# Fitting an antibody to a helix of Veg

A glutamine on a helix near the start of Veg, a protein from Bacillota, sits where both chains of an antibody's variable fragment can reach it. Around it, the target offers a mix of greasy, polar and charged side chains.

Target sequence: MLAATNALLQIRRSLETHVGQQIRLRAHRGRRKTLEKVGVLENTYPSIFVVRIDEPNYNQRLSFSYADVLTETVELTLMQKARESKTKNLA

Starting antibody: VH: QVQLVQSGAEVKKPGSSVKVSCKASGGTFRNYLTSWVRQAPGQGLEYLGYIFSILSITNYNEKFKGRVTITADKSTSTAYMELSSLRSEDTAVYYCARTDFPLDPGEEDEYVWGQGTMVTVSS VL: DVVMTQSPLSLPVTLGQPASISCRSSQSLVADDGNNYLNWFQQRPGQSPRRLIYKASNRASGVPDRFSGSGSGTDFTLKISRVEAEDVGVYYCMQTFGALWTFGQGTKLEIK

A model of the two together, with the target as the first chain:
Amino acid sequence: MLAATNALLQIRRSLETHVGQQIRLRAHRGRRKTLEKVGVLENTYPSIFVVRIDEPNYNQRLSFSYADVLTETVELTLMQKARESKTKNLA
Amino acid sequence: QVQLVQSGAEVKKPGSSVKVSCKASGGTFRNYLTSWVRQAPGQGLEYLGYIFSILSITNYNEKFKGRVTITADKSTSTAYMELSSLRSEDTAVYYCARTDFPLDPGEEDEYVWGQGTMVTVSS
Amino acid sequence: DVVMTQSPLSLPVTLGQPASISCRSSQSLVADDGNNYLNWFQQRPGQSPRRLIYKASNRASGVPDRFSGSGSGTDFTLKISRVEAEDVGVYYCMQTFGALWTFGQGTKLEIK
């Protein structure tokens, strides 16, 4: 319980700093079923986080526990756009 | 158990970049966090940032925003830290450290440091 | 950022005597699980740091029982009951509560 709690805290803290960013998620929904979506990390709460999925005709909100990330029941990838920002500090 | 081996010392000119590697061996945990910490000569420890292997999420110290990039390659169990636009004050020993999170609750997290990589920035 | 402040920064100690190092954080380090996410590290001259204490009061594996940690919330203490020659080095507190982990300034322990 305590070791899993530490990992869950770090997952939550990591996600908190990326609220508002676009993410790709891959969720496993039973045998051989995989949901793969692109959305926005909308908010983090003490035990869950919420992703807003932008579909062509509606928005969907999904919630996951931090344990879902720890067990890889949901896989997250941040869609970073940092191609050029790190070169501004030249000179 | 887990051992971290870093790439060798580097001497760099101001304005260039350095990429330090950190290869892990012996670890069996899927959930781990690789941190990068530096220590200028005669000074204290300064946290640069981390990469969380399972999330592929990085967080950086704001002091280094825009100059530090932390990446990982799971297939080789290797993490990397790249620091660009080097200045003489970036001269330091750079450490990687790894926190392994056991899947079984109640076990102590493992916390291991690499041997350090001296990076010297001089004109 | 969570600011960690150590005192003293320099600690000369006579062999065999106790030593005490204080660490204060700018915000509480108590998580929802009731634990204080505060670590103590020792760095001997020329070596990588090693962890002494985790979650404020738990000794890491292989750490002698003369080292103990205490405190909660924002105020923490590392104690060495009887300083030995091998204890020379710099001691750091580090919080792992926040998204960005931070160190105290370090306390240099020397034998006088």

That glutamine is Gln10. Antibody residues are marked HC (heavy chain) or LC (light chain), unmarked residues belong to Veg, and numbering is sequential along each chain. Each mutant is compared with its parent, the best design so far. All structures and outcomes are computed predictions, not measurements.

## The loops around Gln10 and Ile11

The first mutant, LC Thr96 to Ser with LC Trp101 to His, ranks about level with the parent. Both positions give up hydrogen bonds to Gln10, and the smaller ring no longer rests against it. The contacts do not explain why this costs so little. The parent stays.

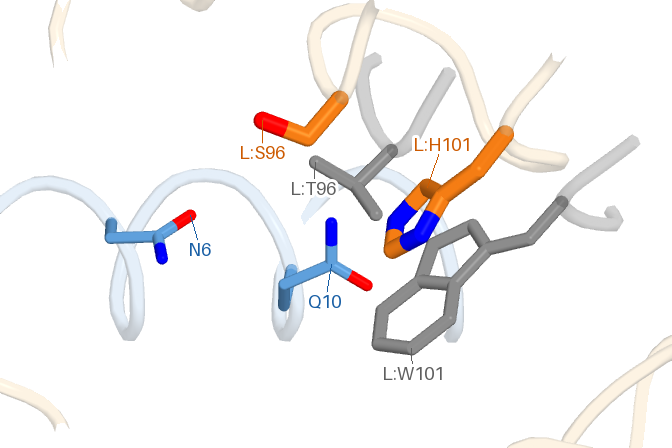
LC Thr96 to Ser and LC Trp101 to His beside Asn6 and Gln10, with old side chains gray, new ones orange and target residues blue. Dashes in these pictures mark polar contacts in a single prediction; some don't hold up in repeat predictions, and the text doesn't count them.

Combining HC Asn31 to Phe, HC Pro105 to Phe and LC Ala99 to Trp gives a predicted loss. In the parent, HC Asn31 hydrogen-bonds to the Leu70 backbone, HC Pro105 grazes Met1 and Ala3, and LC Ala99 lies against Arg13. Three bulky rings may be hard to accommodate, but the mutant cannot be placed reliably, so its contacts are unknown.

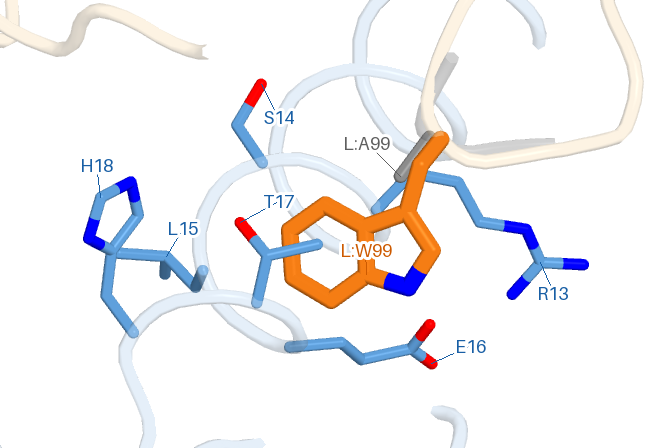
LC Ala99 to Trp, overlaid on the parent's pose, beside target residues Arg13 through His18.

HC Phe52 to Leu ranks far better. The phenylalanine lay across Gln10 and Ile11, whereas leucine settles against Ile11 alone. The antibody shifts, and HC Tyr50 loses its hydrogen bond to Ser14. A smaller, branched hydrocarbon probably fits this part of the helix more comfortably than a flat ring. This mutant becomes the parent.

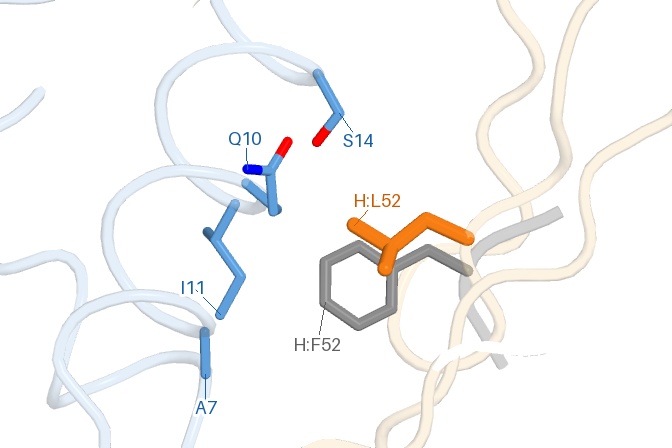
HC Phe52 to Leu with target residues Ala7, Gln10, Ile11 and Ser14.

With LC Ala99 to Asp, predicted affinity is lower. The alanine brushed Arg13 and Thr17, but aspartate forms no salt bridge with that arginine. The antibody instead adopts a different pose, leaving the new residue near Met1 and Leu2. The position may prefer something small and neutral.

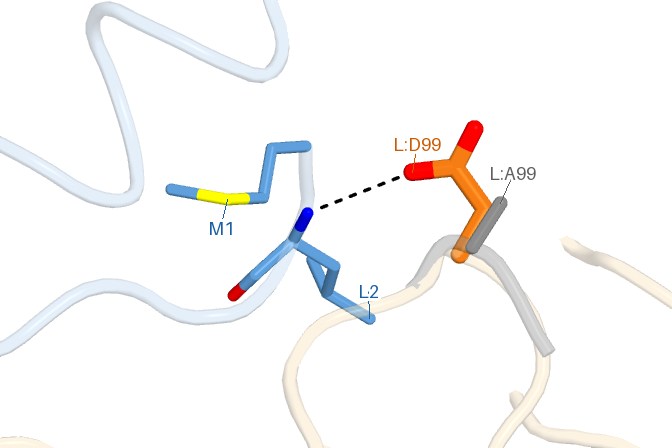
LC Ala99 to Asp near Met1 and Leu2, with the parent overlaid on the mutant's pose.

Together, HC Tyr32 to Ser, HC Thr58 to Ser and LC Trp101 to His bring a predicted gain and are carried forward. The histidine keeps a hydrogen bond to Gln10 without tryptophan's broad contact, while HC Leu33 now lies against that glutamine. HC Tyr50 regains its bond to Ser14 and HC Asn59 bonds to Thr17, though HC Asn31 eases off Leu70. Before and after, HC position 32 has no stable contact and HC position 58 only skims His18. No single mutation can take the credit.

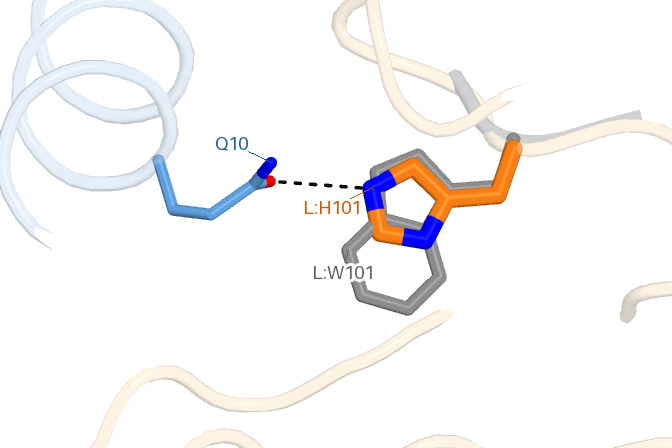
LC Trp101 to His beside the target's Gln10.

## The Glu72 edge and the heavy-chain loops

HC Arg30 to Lys, HC Ile57 to Ala and HC Ser58 to Asn leave the ranking about unchanged and are not kept. Lysine preserves the salt bridge to Glu72 but lacks arginine's bond to the Leu70 backbone. Alanine hardly reaches Ser14 and Leu78, and the pose shifts, dropping the bonds to Ser14 and Thr17. A new hydrogen bond from the HC Asn58 backbone to His18 may partly compensate.

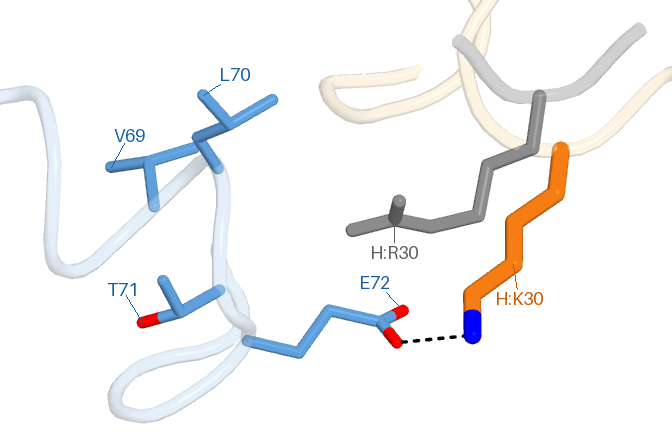
HC Arg30 to Lys with target residues Val69 through Glu72.

The trio of HC Phe101 to Gln, HC Asp109 to His and LC Ala99 to Tyr is predicted to diminish binding. Phenylalanine covered Asn6, Ala7 and Gln10, while glutamine holds only Ala7, adding a bond to its backbone. Histidine touches Asn6 without aspartate's hydrogen bond, and tyrosine leans on Thr17. Thinner coverage of the helix is a plausible cause, though the mutations cannot be separated.

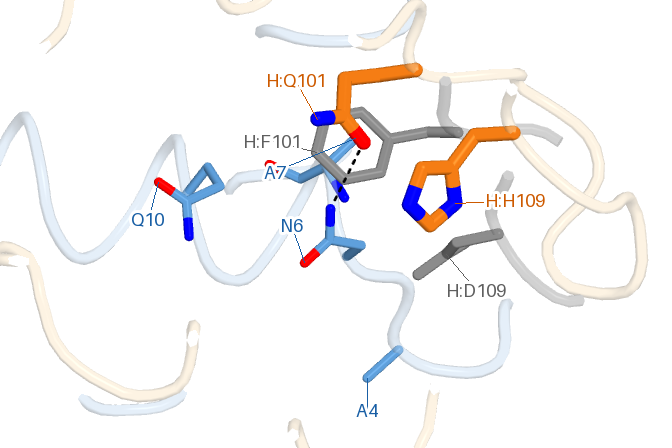
HC Phe101 to Gln and HC Asp109 to His near Ala4, Asn6, Ala7 and Gln10.

Pairing HC Pro102 to Ala with HC Glu107 to Val is predicted to boost binding, making this the new parent. As before, the first position only grazes Ala4 and the second has no lasting contact. Elsewhere, HC Pro105 closes onto Ala3 and HC Leu55 onto Ile11, while HC Ile54 leaves Val69. The effect looks indirect, perhaps because the third HC loop settles differently without a rigid proline and a charge.

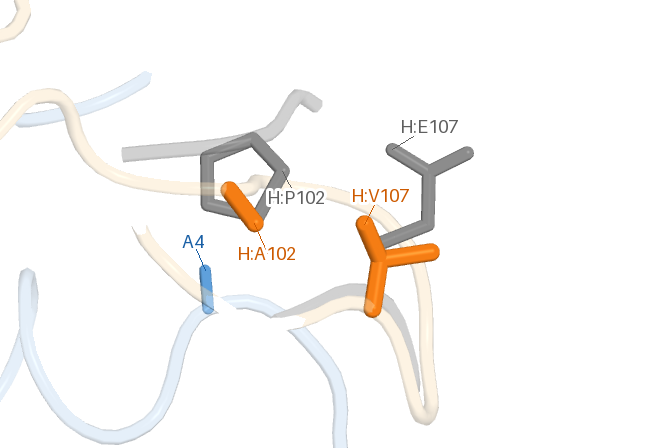
HC Pro102 to Ala and HC Glu107 to Val with the target's Ala4.

## From Arg13 to His18

HC Tyr50 to His is roughly neutral, and the parent stands. The shorter ring loses the hydrogen bond to Ser14, while LC Asp33 gains one to Thr5. The Ser14 bond appears dispensable.

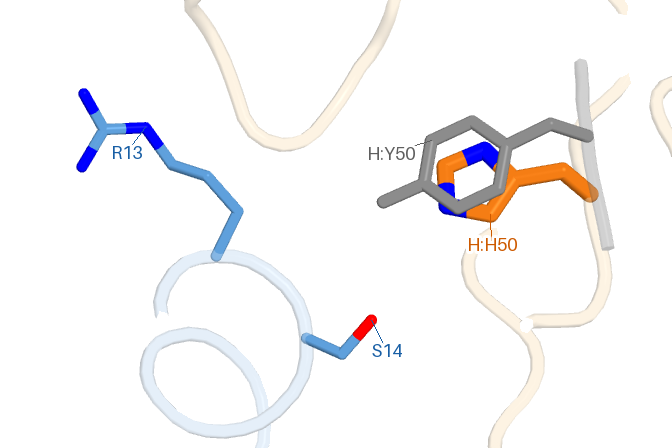
HC Tyr50 to His beside Arg13 and Ser14.

A mutant carrying HC Asn31 to Tyr, HC Ile57 to Pro and LC Tyr37 to Phe ranks worse. The new tyrosine makes fuller contact with Leu70, and proline trades Ser14 for His18 while keeping Leu78. Phenylalanine still covers Asn6 and Leu9 but lacks the hydroxyl that bonded to Thr5. HC Arg30 also loses its bonds to the Val69 and Leu70 backbone. These polar losses may outweigh the added packing.

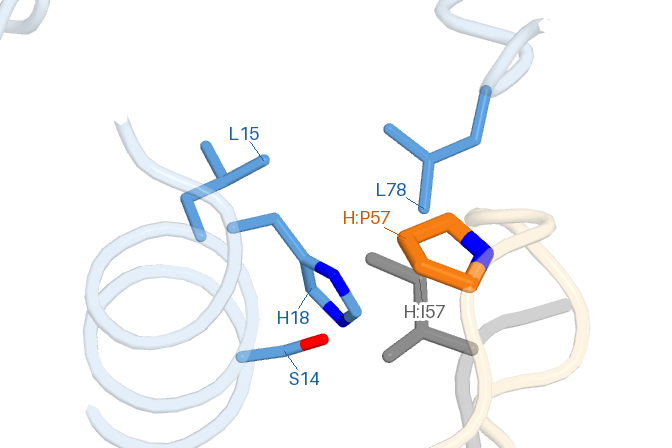
HC Ile57 to Pro among Ser14, Leu15, His18 and Leu78.

LC Phe97 to Tyr leaves predicted affinity about the same and is not adopted. Either residue rests against Arg13 and bonds to it through the backbone. Tyrosine adds a side-chain hydrogen bond, which may be worth little where water can do the same job.

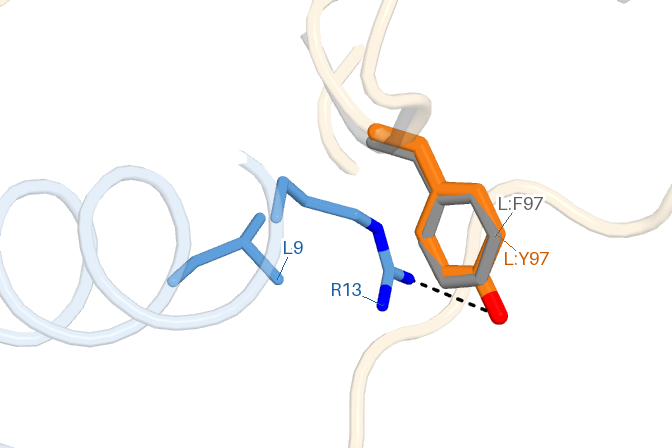
LC Phe97 to Tyr with target residues Leu9 and Arg13.

HC Ser58 to Tyr plus LC Ala99 to Glu produces a large predicted loss. Tyrosine loses serine's light touch on His18, and glutamate skims Thr17 and His18 without pairing with Arg13. The antibody shifts, gaining contacts at Val69, Leu70 and Thr5 but parting HC Leu33 from Gln10 and HC Leu52 from Ile11. The Ser14 bond goes too. Contacts at the edges seem a poor trade for packing at the center.

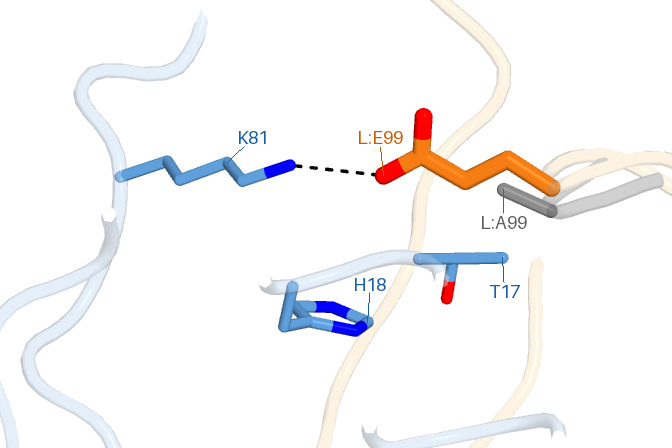
LC Ala99 to Glu near Thr17, His18 and Lys81, with the parent overlaid on the mutant's pose.

## The helix face and the N-terminus

Changing HC Arg30 to Ser, HC Leu52 to Val and HC Phe101 to Leu lowers predicted affinity. Serine gives up the Glu72 salt bridge and the nearby backbone bonds, valine scarcely reaches Ile11, and leucine keeps Ala7 and Gln10 but drops Asn6. Each smaller side chain sheds contacts, so any could contribute.

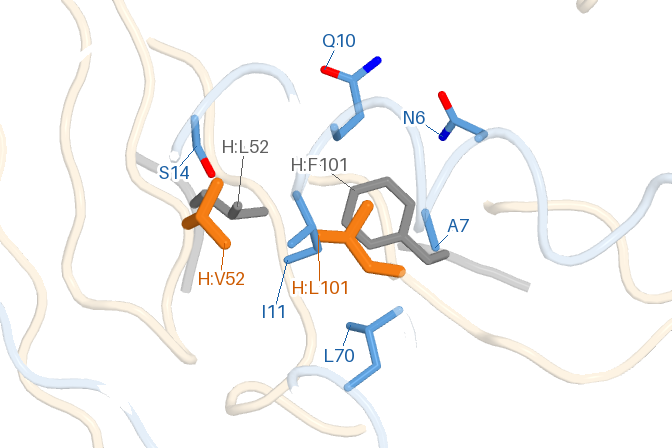
HC Phe101 to Leu and HC Leu52 to Val near Asn6, Ala7, Gln10 and Ile11.

HC Leu52 to Phe with HC Leu103 to Arg ranks worse. The ring again spans Gln10 as well as Ile11, and arginine abandons leucine's hydrophobic contact with Leu70. This agrees with the earlier preference for leucine at HC position 52, although the arginine may share the blame.

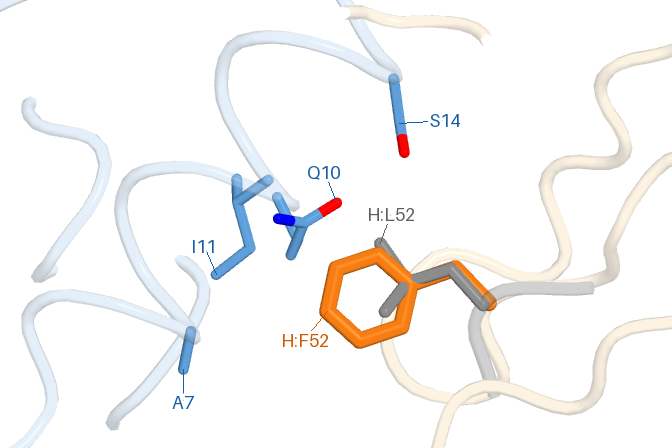
HC Leu52 to Phe with target residues Ala7, Gln10, Ile11 and Ser14.

HC Asp104 to Arg ranks alongside the parent and is not kept. Both side chains merely brush Ala3, so reversing the charge probably has little to act on.

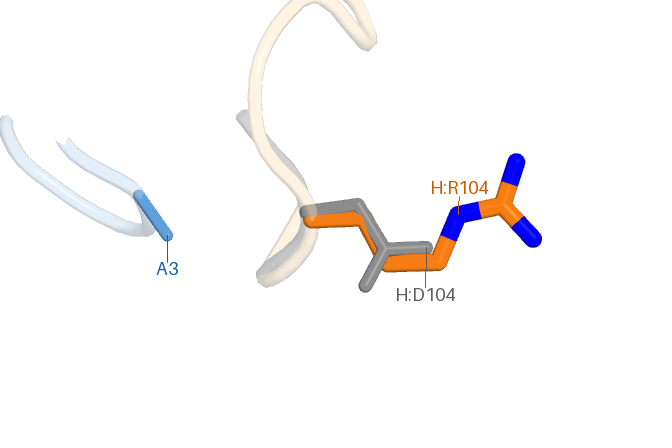
HC Asp104 to Arg beside the target's Ala3.

## The whole interface

The best design carries HC Tyr32 to Ser, HC Phe52 to Leu, HC Thr58 to Ser, HC Pro102 to Ala, HC Glu107 to Val and LC Trp101 to His. It ranks far better than the start, and its interface is predicted with confidence.

Final antibody: VH: QVQLVQSGAEVKKPGSSVKVSCKASGGTFRNSLTSWVRQAPGQGLEYLGYILSILSISNYNEKFKGRVTITADKSTSTAYMELSSLRSEDTAVYYCARTDFALDPGVEDEYVWGQGTMVTVSS VL: DVVMTQSPLSLPVTLGQPASISCRSSQSLVADDGNNYLNWFQQRPGQSPRRLIYKASNRASGVPDRFSGSGSGTDFTLKISRVEAEDVGVYYCMQTFGALHTFGQGTKLEIK

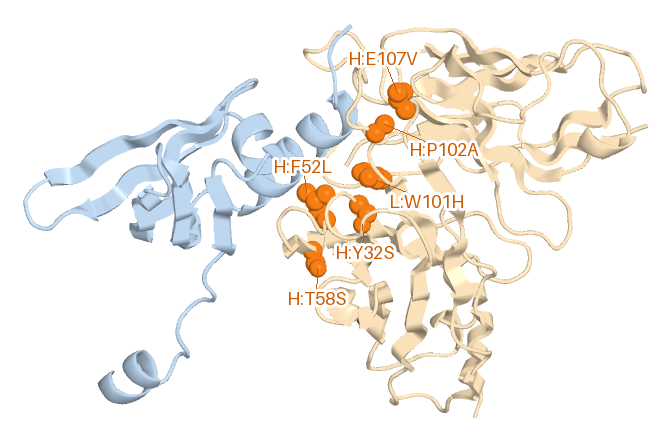
The final complex, with Veg pale blue, the antibody pale orange and side chains that differ from the start as orange spheres.

The predictions favor aliphatic packing around Ile11, most clearly leucine at HC position 52, joined by HC Ile54 and HC Leu55. At Gln10, the favored design combines packing from HC Leu33 and the broad ring of HC Phe101 with hydrogen bonds from LC His101 and the LC Thr96 backbone.

At the edges, it keeps positive HC Arg30 at Glu72, hydrophobic HC Leu103 at Leu70, and hydrogen bonds from LC Tyr37 to Thr5 and HC Asp109 to Asn6. These were varied only in combinations, while the salt bridge from LC Asp32 to Arg12 was never tested. HC positions 50 and 104 and LC position 97 tolerate the swaps tried.

The predictions argue against phenylalanine at HC position 52 and against shrinking several contact residues at once. They also favor leaving LC Ala99 small and neutral: every mutant with an acidic or aromatic residue there ranks worse, though only aspartate was tested alone.